Biochemist: Which surface of the target, an HPt domain-containing protein from Chaetothyriales, does this 67-residue minibinder cover?

Target: MDEEGDRDFSKSIVFGFFDQAKETFDQMEKEIQNKDLEKLSSLGHFLKGSSATLGFNKVRDECEKIQHYGHNKDATGETDIKDNEACLRLINESVAEATKQHATVKKLMDSFYAES

Starting binder: SRRRREEMAITRALLIAAMAAAGEELTPEEERELEEYGPRMSRGQRRKFEAFRRRGAEAERRRAAAQ

Predicted structure:
């Protein structure tokens, strides 16, 4: 993925992701207050796809759960959770964990790119 | 400001293109974002964007052939 000529681009895409993820977590907090499960699922889908692409698997795993909860599914997507308030509570927990994992991986990437 | 919002949207479009290059299937909204913000990219960004778009198109063809 990181060819020598592409190192500056991959750094810019990685830190662009961190900015986009921050904005998306802020939006998720708003949509939890709005109780908008479908929008929360859509936001989760974006972060799952982009974090998976960059290899940030712990962020991806939490965002996949948010995607499922927003469609009234459990964490694996296999079983229904018909109680919308339960889904919102589970989403809130996963947003908090994803935010924590995002901060952790951002610190690692800050250190990694500073050593270049 | 409008410039900052455009820069964020360009970065988002680059991420979406990278997702497609990695084999992710895009939503119709994400496809629209690629079309809108691709032309607004700098020359260097556009070069990388187009490389991702080629890989994404290739991945889509492989998925279609596998079905």
């Amino acid at each position: 993925m990181d060819e020598e000529g592409d190192r500056d681009f991959s750094k810019s895409i990685v830190f662009g992701f961190f900015d986009q993820a921050k904005e998306t977590f802020d939006q998720m907090e708003k949509e939890i207050q709005n109780k908008d499960l479908e929008k929360l699922s859509s936001l989760g889908h974006f972060l799952k796809g982009s974090s998976a692409t960059l290899g940030f698997n712990k962020v991806r795993d939490e965002c996949e759960k948010i995607q499922h909860y927003g469609h009234n599914k459990d964490a694996t997507g296999e079983t229904d959770i018909k109680d919308n308030e339960a889904c919102l509570r589970l989403i809130n927990e996963s947003v908090a964990e994803a935010t924590k994992q995002h901060a952790t991986v951002k610190k690692l990437m800050d250190s990694f790119y500073a050593e270049s | 400001s409008r410039r900052r919002r455009e820069e964020m949207a360009i970065t988002r479009a680059l991420l979406i293109a990278a997702m497609a290059a990695a084999g992710e299937e895009l939503t119709p909204e994400e496809e629209r974002e690629l079309e809108e913000y691709g032309p607004r990219m700098s020359r260097g960004q556009r070069r990388k964007f187009e490389a991702f778009r080629r890989r994404g198109a290739e991945a889509e063809r492989r998925r279609a052939a596998a079905q």

Structural biologist: A helical face with the target's F9, F17 and F46, the small G16, G49 and S50, and polar residues such as Q20 and H45. The binder's first helix lies across it, and its third reaches the target's F9. The structures and binding effects here come from prediction, so they are presumably sensible estimates, but none is a measurement.

Biochemist: In the binder's third helix, F52 rests against the target's F9. What does F to L at position 52 do?

Structural biologist: Computed binding stays about the same. Leucine makes no steady target contact, which suggests that this aromatic pairing contributes little. The starting design is kept.

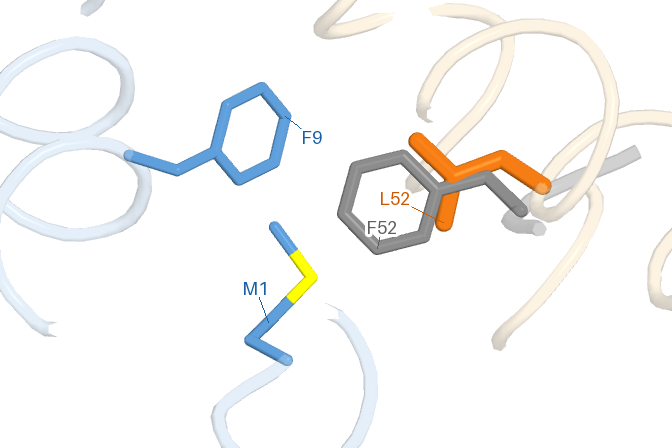
F to L at position 52 near the target's M1 and F9, with the old side chain gray, the new one orange and target residues blue. In every panel, a dashed line is a polar contact in that particular model; the text follows the consensus of the predictions, so the two can differ.

Biochemist: The binder's L15, in the first helix, touches the target's F17 and Q20. How about L to T at position 15?

Structural biologist: That variant is predicted to bind worse than the start, and its placement on the target becomes uncertain. Threonine is shorter and more polar, so it probably fills this largely hydrophobic site poorly.

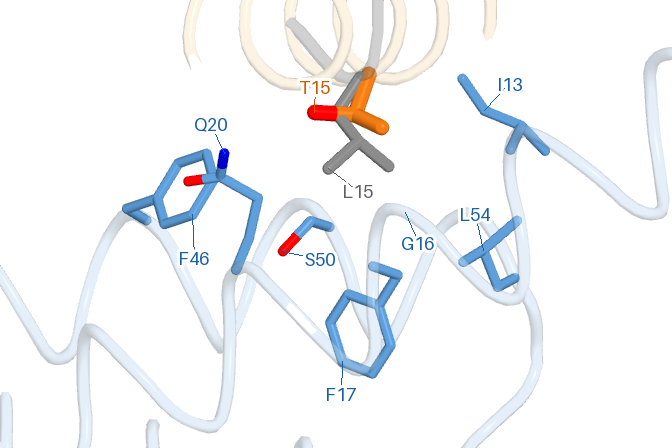
L to T at position 15, overlaid on the earlier pose, near the target's I13, F17, Q20 and F46.

Biochemist: Further along that helix, A22 only grazes the target's T53. What about A to D at position 22?

Structural biologist: It is expected to help, and this becomes the best design so far. Aspartate still only grazes T53. Elsewhere, the binder's L15 gains the target's F46 and S50, and its I16 gains F46, while its L14 loses F9. The benefit may come from a resettling of the helix.

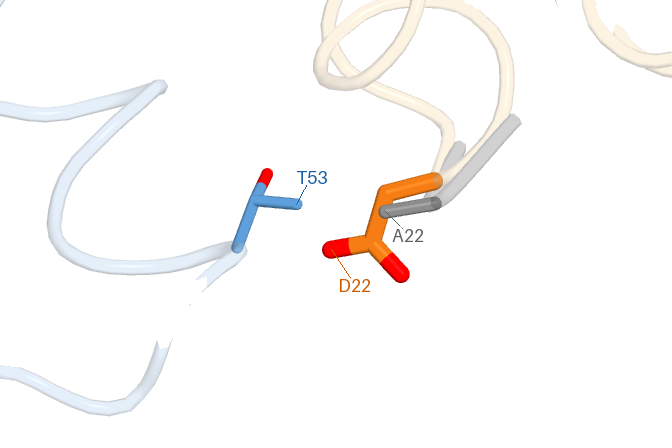
A to D at position 22 beside the target's T53.

Biochemist: In the binder's second helix, E30 hydrogen-bonds to the target's H45. How does E to A at position 30 fare?

Structural biologist: It scores far below the best design so far, with no reliable binding arrangement. Alanine cannot make that hydrogen bond, which likely helps anchor the second helix.

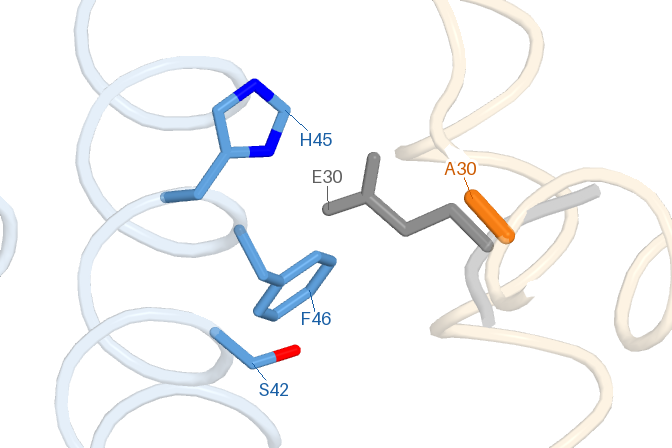
E to A at position 30, overlaid on the earlier pose, near the target's S42, H45 and F46.

Biochemist: The binder's K48, in the third helix, forms a salt bridge with the target's D6 and leans on F9. And K to Q at position 48?

Structural biologist: Computed binding goes down. Glutamine keeps F9 but loses the salt bridge. The binder's L15 also loses the target's I13 and S50, while its F52 picks up I13. The cost could lie in that repacking, so I wouldn't blame the charge alone.

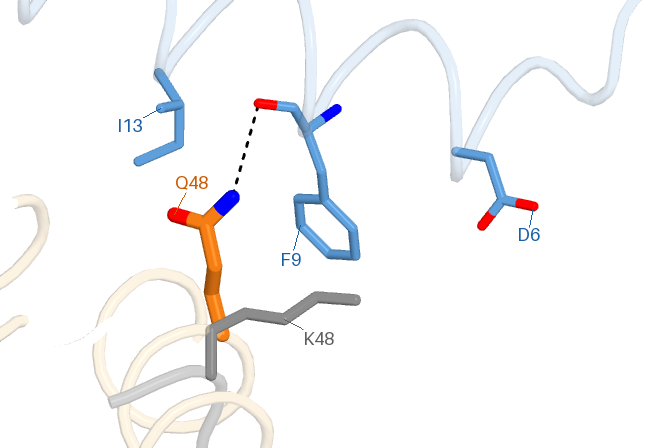
K to Q at position 48 with the target's D6, F9 and I13.

Biochemist: T27, in the loop after the binder's first helix, sits against the target's H45. What follows from T to P at position 27?

Structural biologist: The calculation strongly disfavors it, and the binder has no dependable position. Proline restricts the backbone and lacks threonine's hydroxyl, so it may disturb the loop's fit around H45.

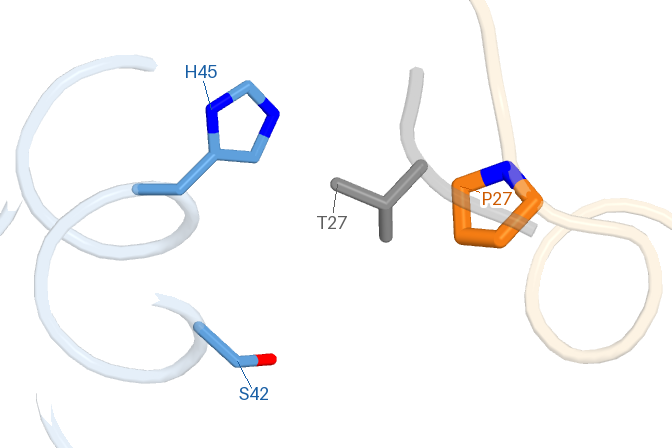
T to P at position 27 near the target's S42 and H45.

Biochemist: The binder's M19, in the first helix, lies over the target's F46, G49 and S50. What about M to V at position 19?

Structural biologist: It is predicted to bind much worse, without a trustworthy pose. The target's small glycine and serine leave room that a long, flexible methionine can fill. Valine is hydrophobic too, but probably too short.

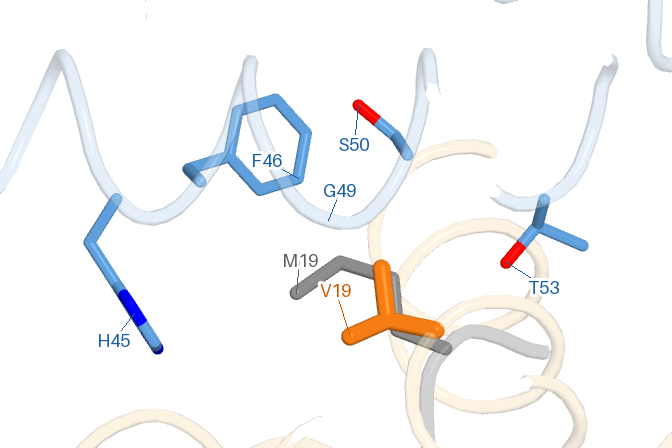
M to V at position 19 facing the target's F46, G49 and S50.

Biochemist: Now take K to H at position 48 with A to E at position 51. The binder's K48 contacts the target's D6 and F9, while its A51 has no steady partner.

Structural biologist: The pair scores above the best design so far and replaces it, keeping D22. Histidine touches F9 without the salt bridge, and E51 has no steady contact either. So that bridge is dispensable here. A ring might suit F9, but the contacts don't explain the gain, and neither mutation can be credited separately.

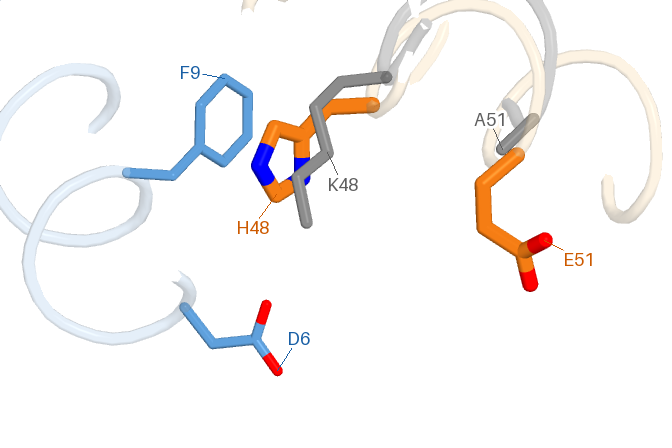
K to H at position 48 and A to E at position 51, with the target's D6 and F9.

Biochemist: The binder's L15 now touches the target's I13, F17, Q20, F46 and S50, and its M19 still covers F46, G49 and S50. What about L to F at position 15 with M to R at position 19?

Structural biologist: Computed binding drops sharply, and the docking is uncertain. Phenylalanine may crowd the leucine's site, and arginine brings charge to a mostly nonpolar patch. Either could be responsible.

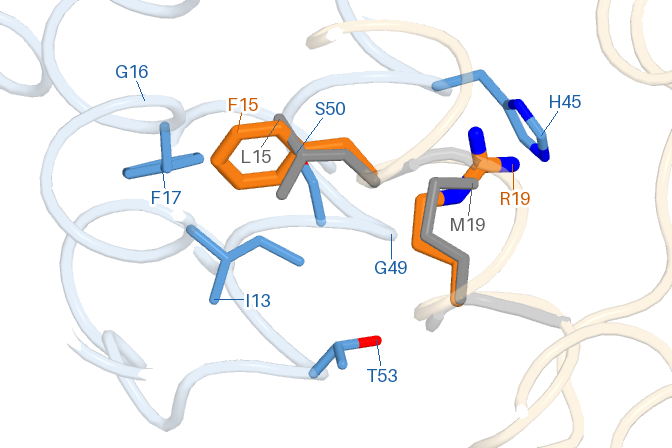
L to F at position 15 and M to R at position 19, overlaid on the earlier pose, near the target's I13, F17, G49 and S50.

Biochemist: Suppose M to R at position 19 comes with D to N at position 22 instead. The methionine covers that same patch, and the aspartate now rests on the target's T53.

Structural biologist: That is expected to hurt badly, and no convincing pose emerges. Arginine is common to both pairs, which makes it the likelier cause, though asparagine's effect isn't isolated.

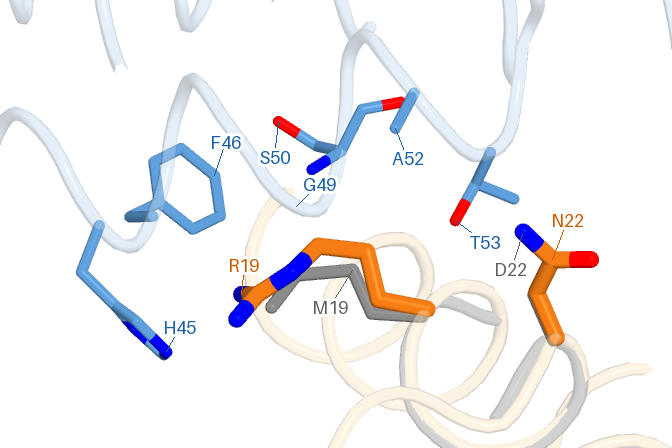
M to R at position 19 and D to N at position 22, overlaid on the earlier pose, near the target's F46, G49 and T53.

Biochemist: R12, in the binder's first helix, lies against the target's F46. How does R to K at position 12 compare?

Structural biologist: The calculation favors it, so K12 joins D22, H48 and E51 in the best design so far. Lysine keeps F46 and adds the target's Q20. Its slimmer tip may fit between them more easily while retaining the positive charge.

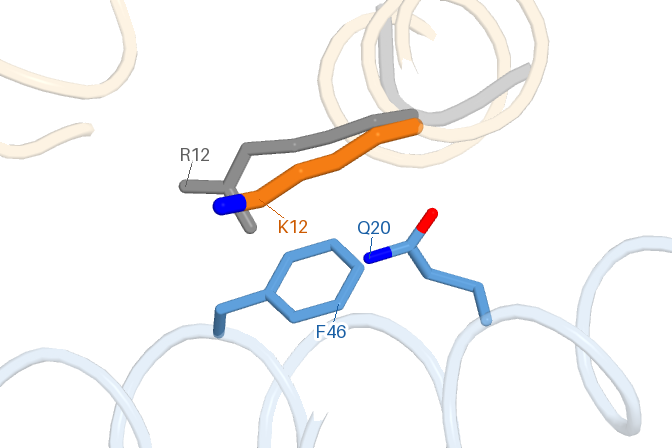
R to K at position 12 with the target's Q20 and F46.

Biochemist: What about L to Q at position 15, where the leucine nestles among the target's I13, F17, Q20, F46 and S50?

Structural biologist: It scores far lower, and its placement is unreliable. Glutamine has the reach that threonine lacks, but burying its polar amide among hydrophobic side chains is probably costly.

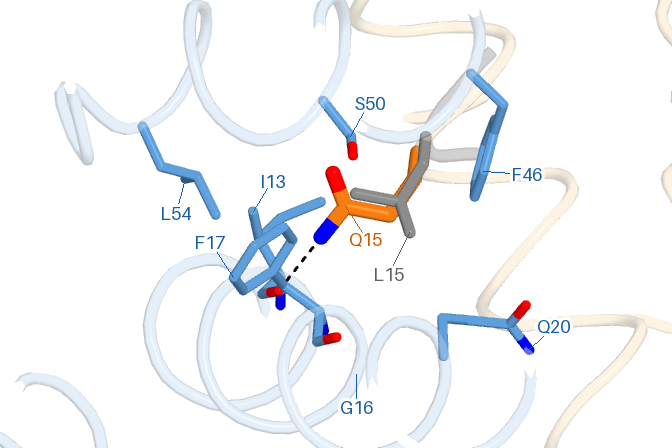
L to Q at position 15 among the target's I13, F17, Q20, F46 and S50.

Biochemist: A18, also in the binder's first helix, just brushes the target's T53. What does A to D at position 18 do?

Structural biologist: The variant is predicted to bind far worse, even though aspartate makes fuller contact with T53. That contact doesn't explain the loss. Perhaps a charge is more shielded from water here than at position 22, where the same mutation is favored.

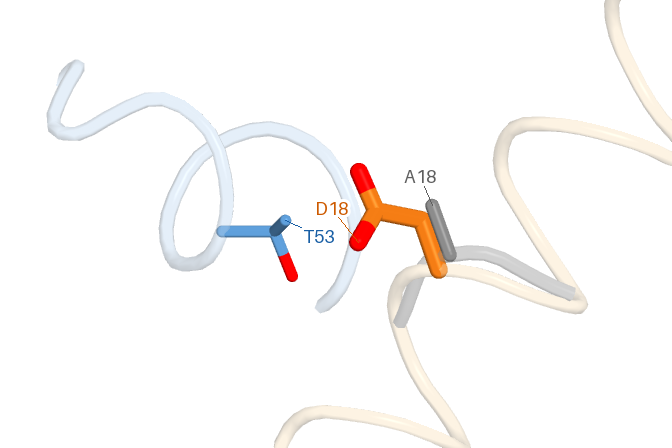
A to D at position 18 beside the target's T53.

Biochemist: Consider K to V at position 12 with L to M at position 15. Both old residues touch the target's Q20 and F46, and the leucine also reaches I13, F17 and S50.

Structural biologist: Together they are strongly disfavored by the calculation, and the pose is in doubt. Valine gives up length and charge, while methionine changes the shape of a central side chain. Their effects can't be separated.

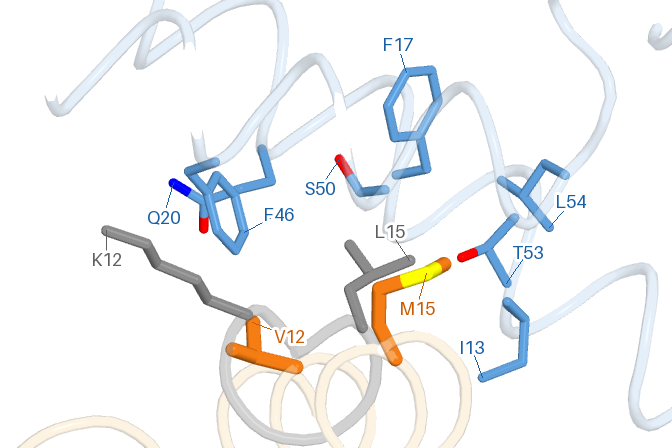
K to V at position 12 and L to M at position 15, near the target's I13, F17, Q20 and F46.

Biochemist: And K to M at position 12 alone, replacing the lysine that lies against the target's Q20 and F46?

Structural biologist: Computed binding goes down steeply. Methionine keeps both contacts, while the binder's L15 loses the target's Q20 and its L14 gains I13. Since methionine is about as long as lysine, I infer that the positive charge matters.

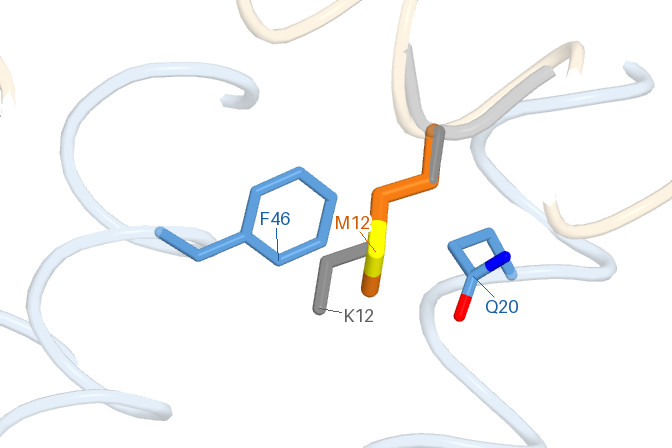
K to M at position 12 with the target's Q20 and F46.

Biochemist: What about L to T at position 15 with M to K at position 19? The old residues together span the target's face from I13 and F17 to F46, G49 and S50.

Structural biologist: This scores far below the best design so far, with no credible docking. Both hydrophobic side chains turn polar, which likely undermines the core of the interface. Threonine alone is disfavored in the starting design, so lysine's share is unclear.

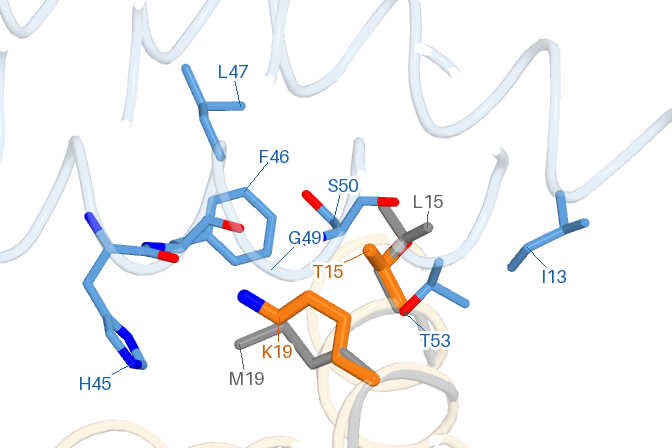
L to T at position 15 and M to K at position 19, overlaid on the earlier pose, near the target's I13, F46, G49 and S50.

Biochemist: The binder's I16 touches the target's F46, and its E29, in the second helix, forms a salt bridge with the target's K39. How about I to P at position 16 with E to V at position 29?

Structural biologist: They are expected to hurt greatly, leaving the binder's position unresolved. Proline probably distorts the first helix, and valine cannot make the salt bridge. Either might suffice.

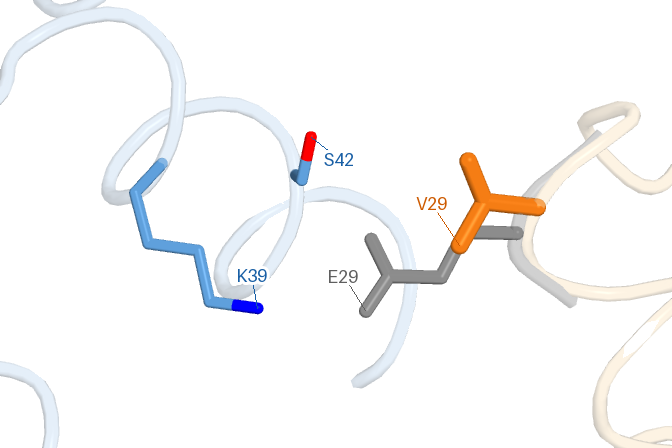
E to V at position 29, overlaid on the earlier pose, near the target's K39 and S42.

Biochemist: What happens with K to E at position 12, where the lysine meets the target's Q20 and F46?

Structural biologist: It is predicted to bind much worse. Glutamate keeps only F46, the binder's L15 also loses Q20, and its E25 loses a backbone hydrogen bond to the target's H45. This fits a preference for positive charge, perhaps because the target's acidic D19 and E23 flank Q20, though lysine shows no salt bridge to them.

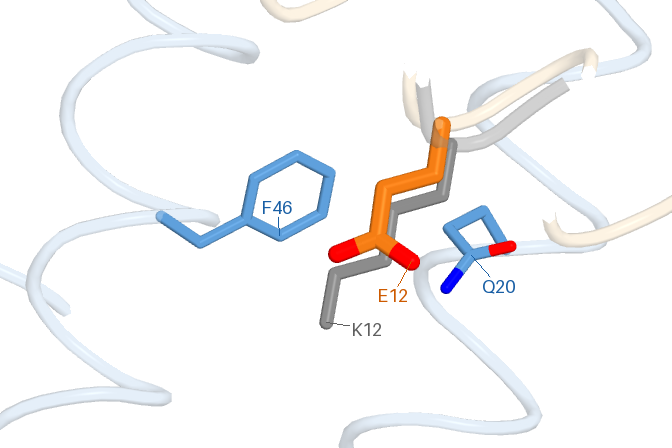
K to E at position 12 with the target's Q20 and F46.

Biochemist: Take E to D at position 29 with E to S at position 30. These glutamates engage the target's K39 and H45, respectively.

Structural biologist: Computed binding falls a long way, and the pose is uncertain. Both replacements are shorter and may not reach their partners. The result echoes alanine at position 30, so aspartate may or may not contribute.

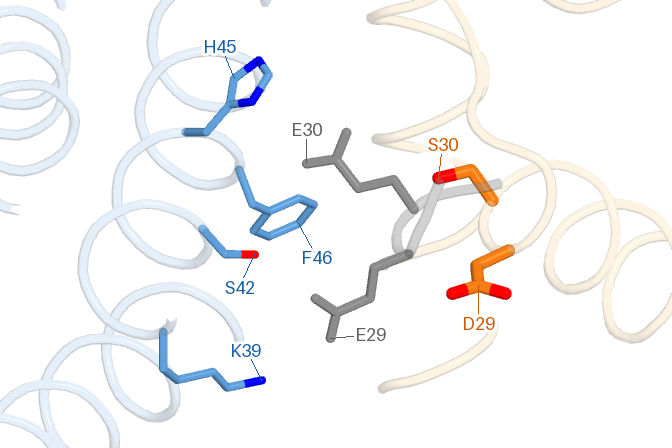
E to D at position 29 and E to S at position 30, near the target's K39, S42 and H45.

Biochemist: Which design comes out best overall?

Structural biologist: The one with R to K at position 12, A to D at position 22, K to H at position 48 and A to E at position 51. It is predicted to bind far better than the start, with a confidently modelled interface.

Best design: SRRRREEMAITKALLIAAMAADGEELTPEEERELEEYGPRMSRGQRRHFEEFRRRGAEAERRRAAAQ

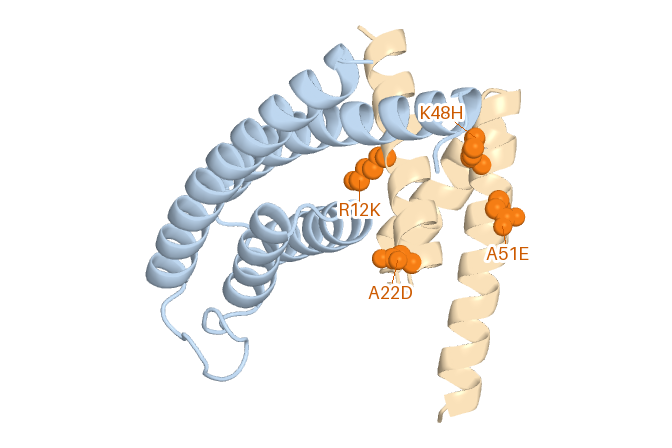
The whole final complex, with the target pale blue, the binder pale orange and side chains that differ from the start as orange spheres.

Biochemist: So what does this target want from a binder?

Structural biologist: The predictions favor a hydrophobic center on the first helix, with leucine at 15 against the target's I13, F17 and F46, and methionine at 19 over F46, G49 and S50. Beside them, they favor a positive residue at 12, preferably lysine, alanine at 18 and aspartate at 22.

They also favor keeping the polar contacts at the edge, where the binder's E24, E25, T27 and E30 gather around the target's H45, its E24 pairs with the target's K48, and its E29 with K39. The third helix seems more tolerant: leucine can replace phenylalanine at 52, and H48 with E51 is favored as a pair, though glutamine at 48 is not.

By these predictions, avoid short or polar side chains at 15 and 19, an uncharged or acidic residue at 12, aspartate at 18, proline at 27 or probably within the first helix, and shortening the glutamate at 30.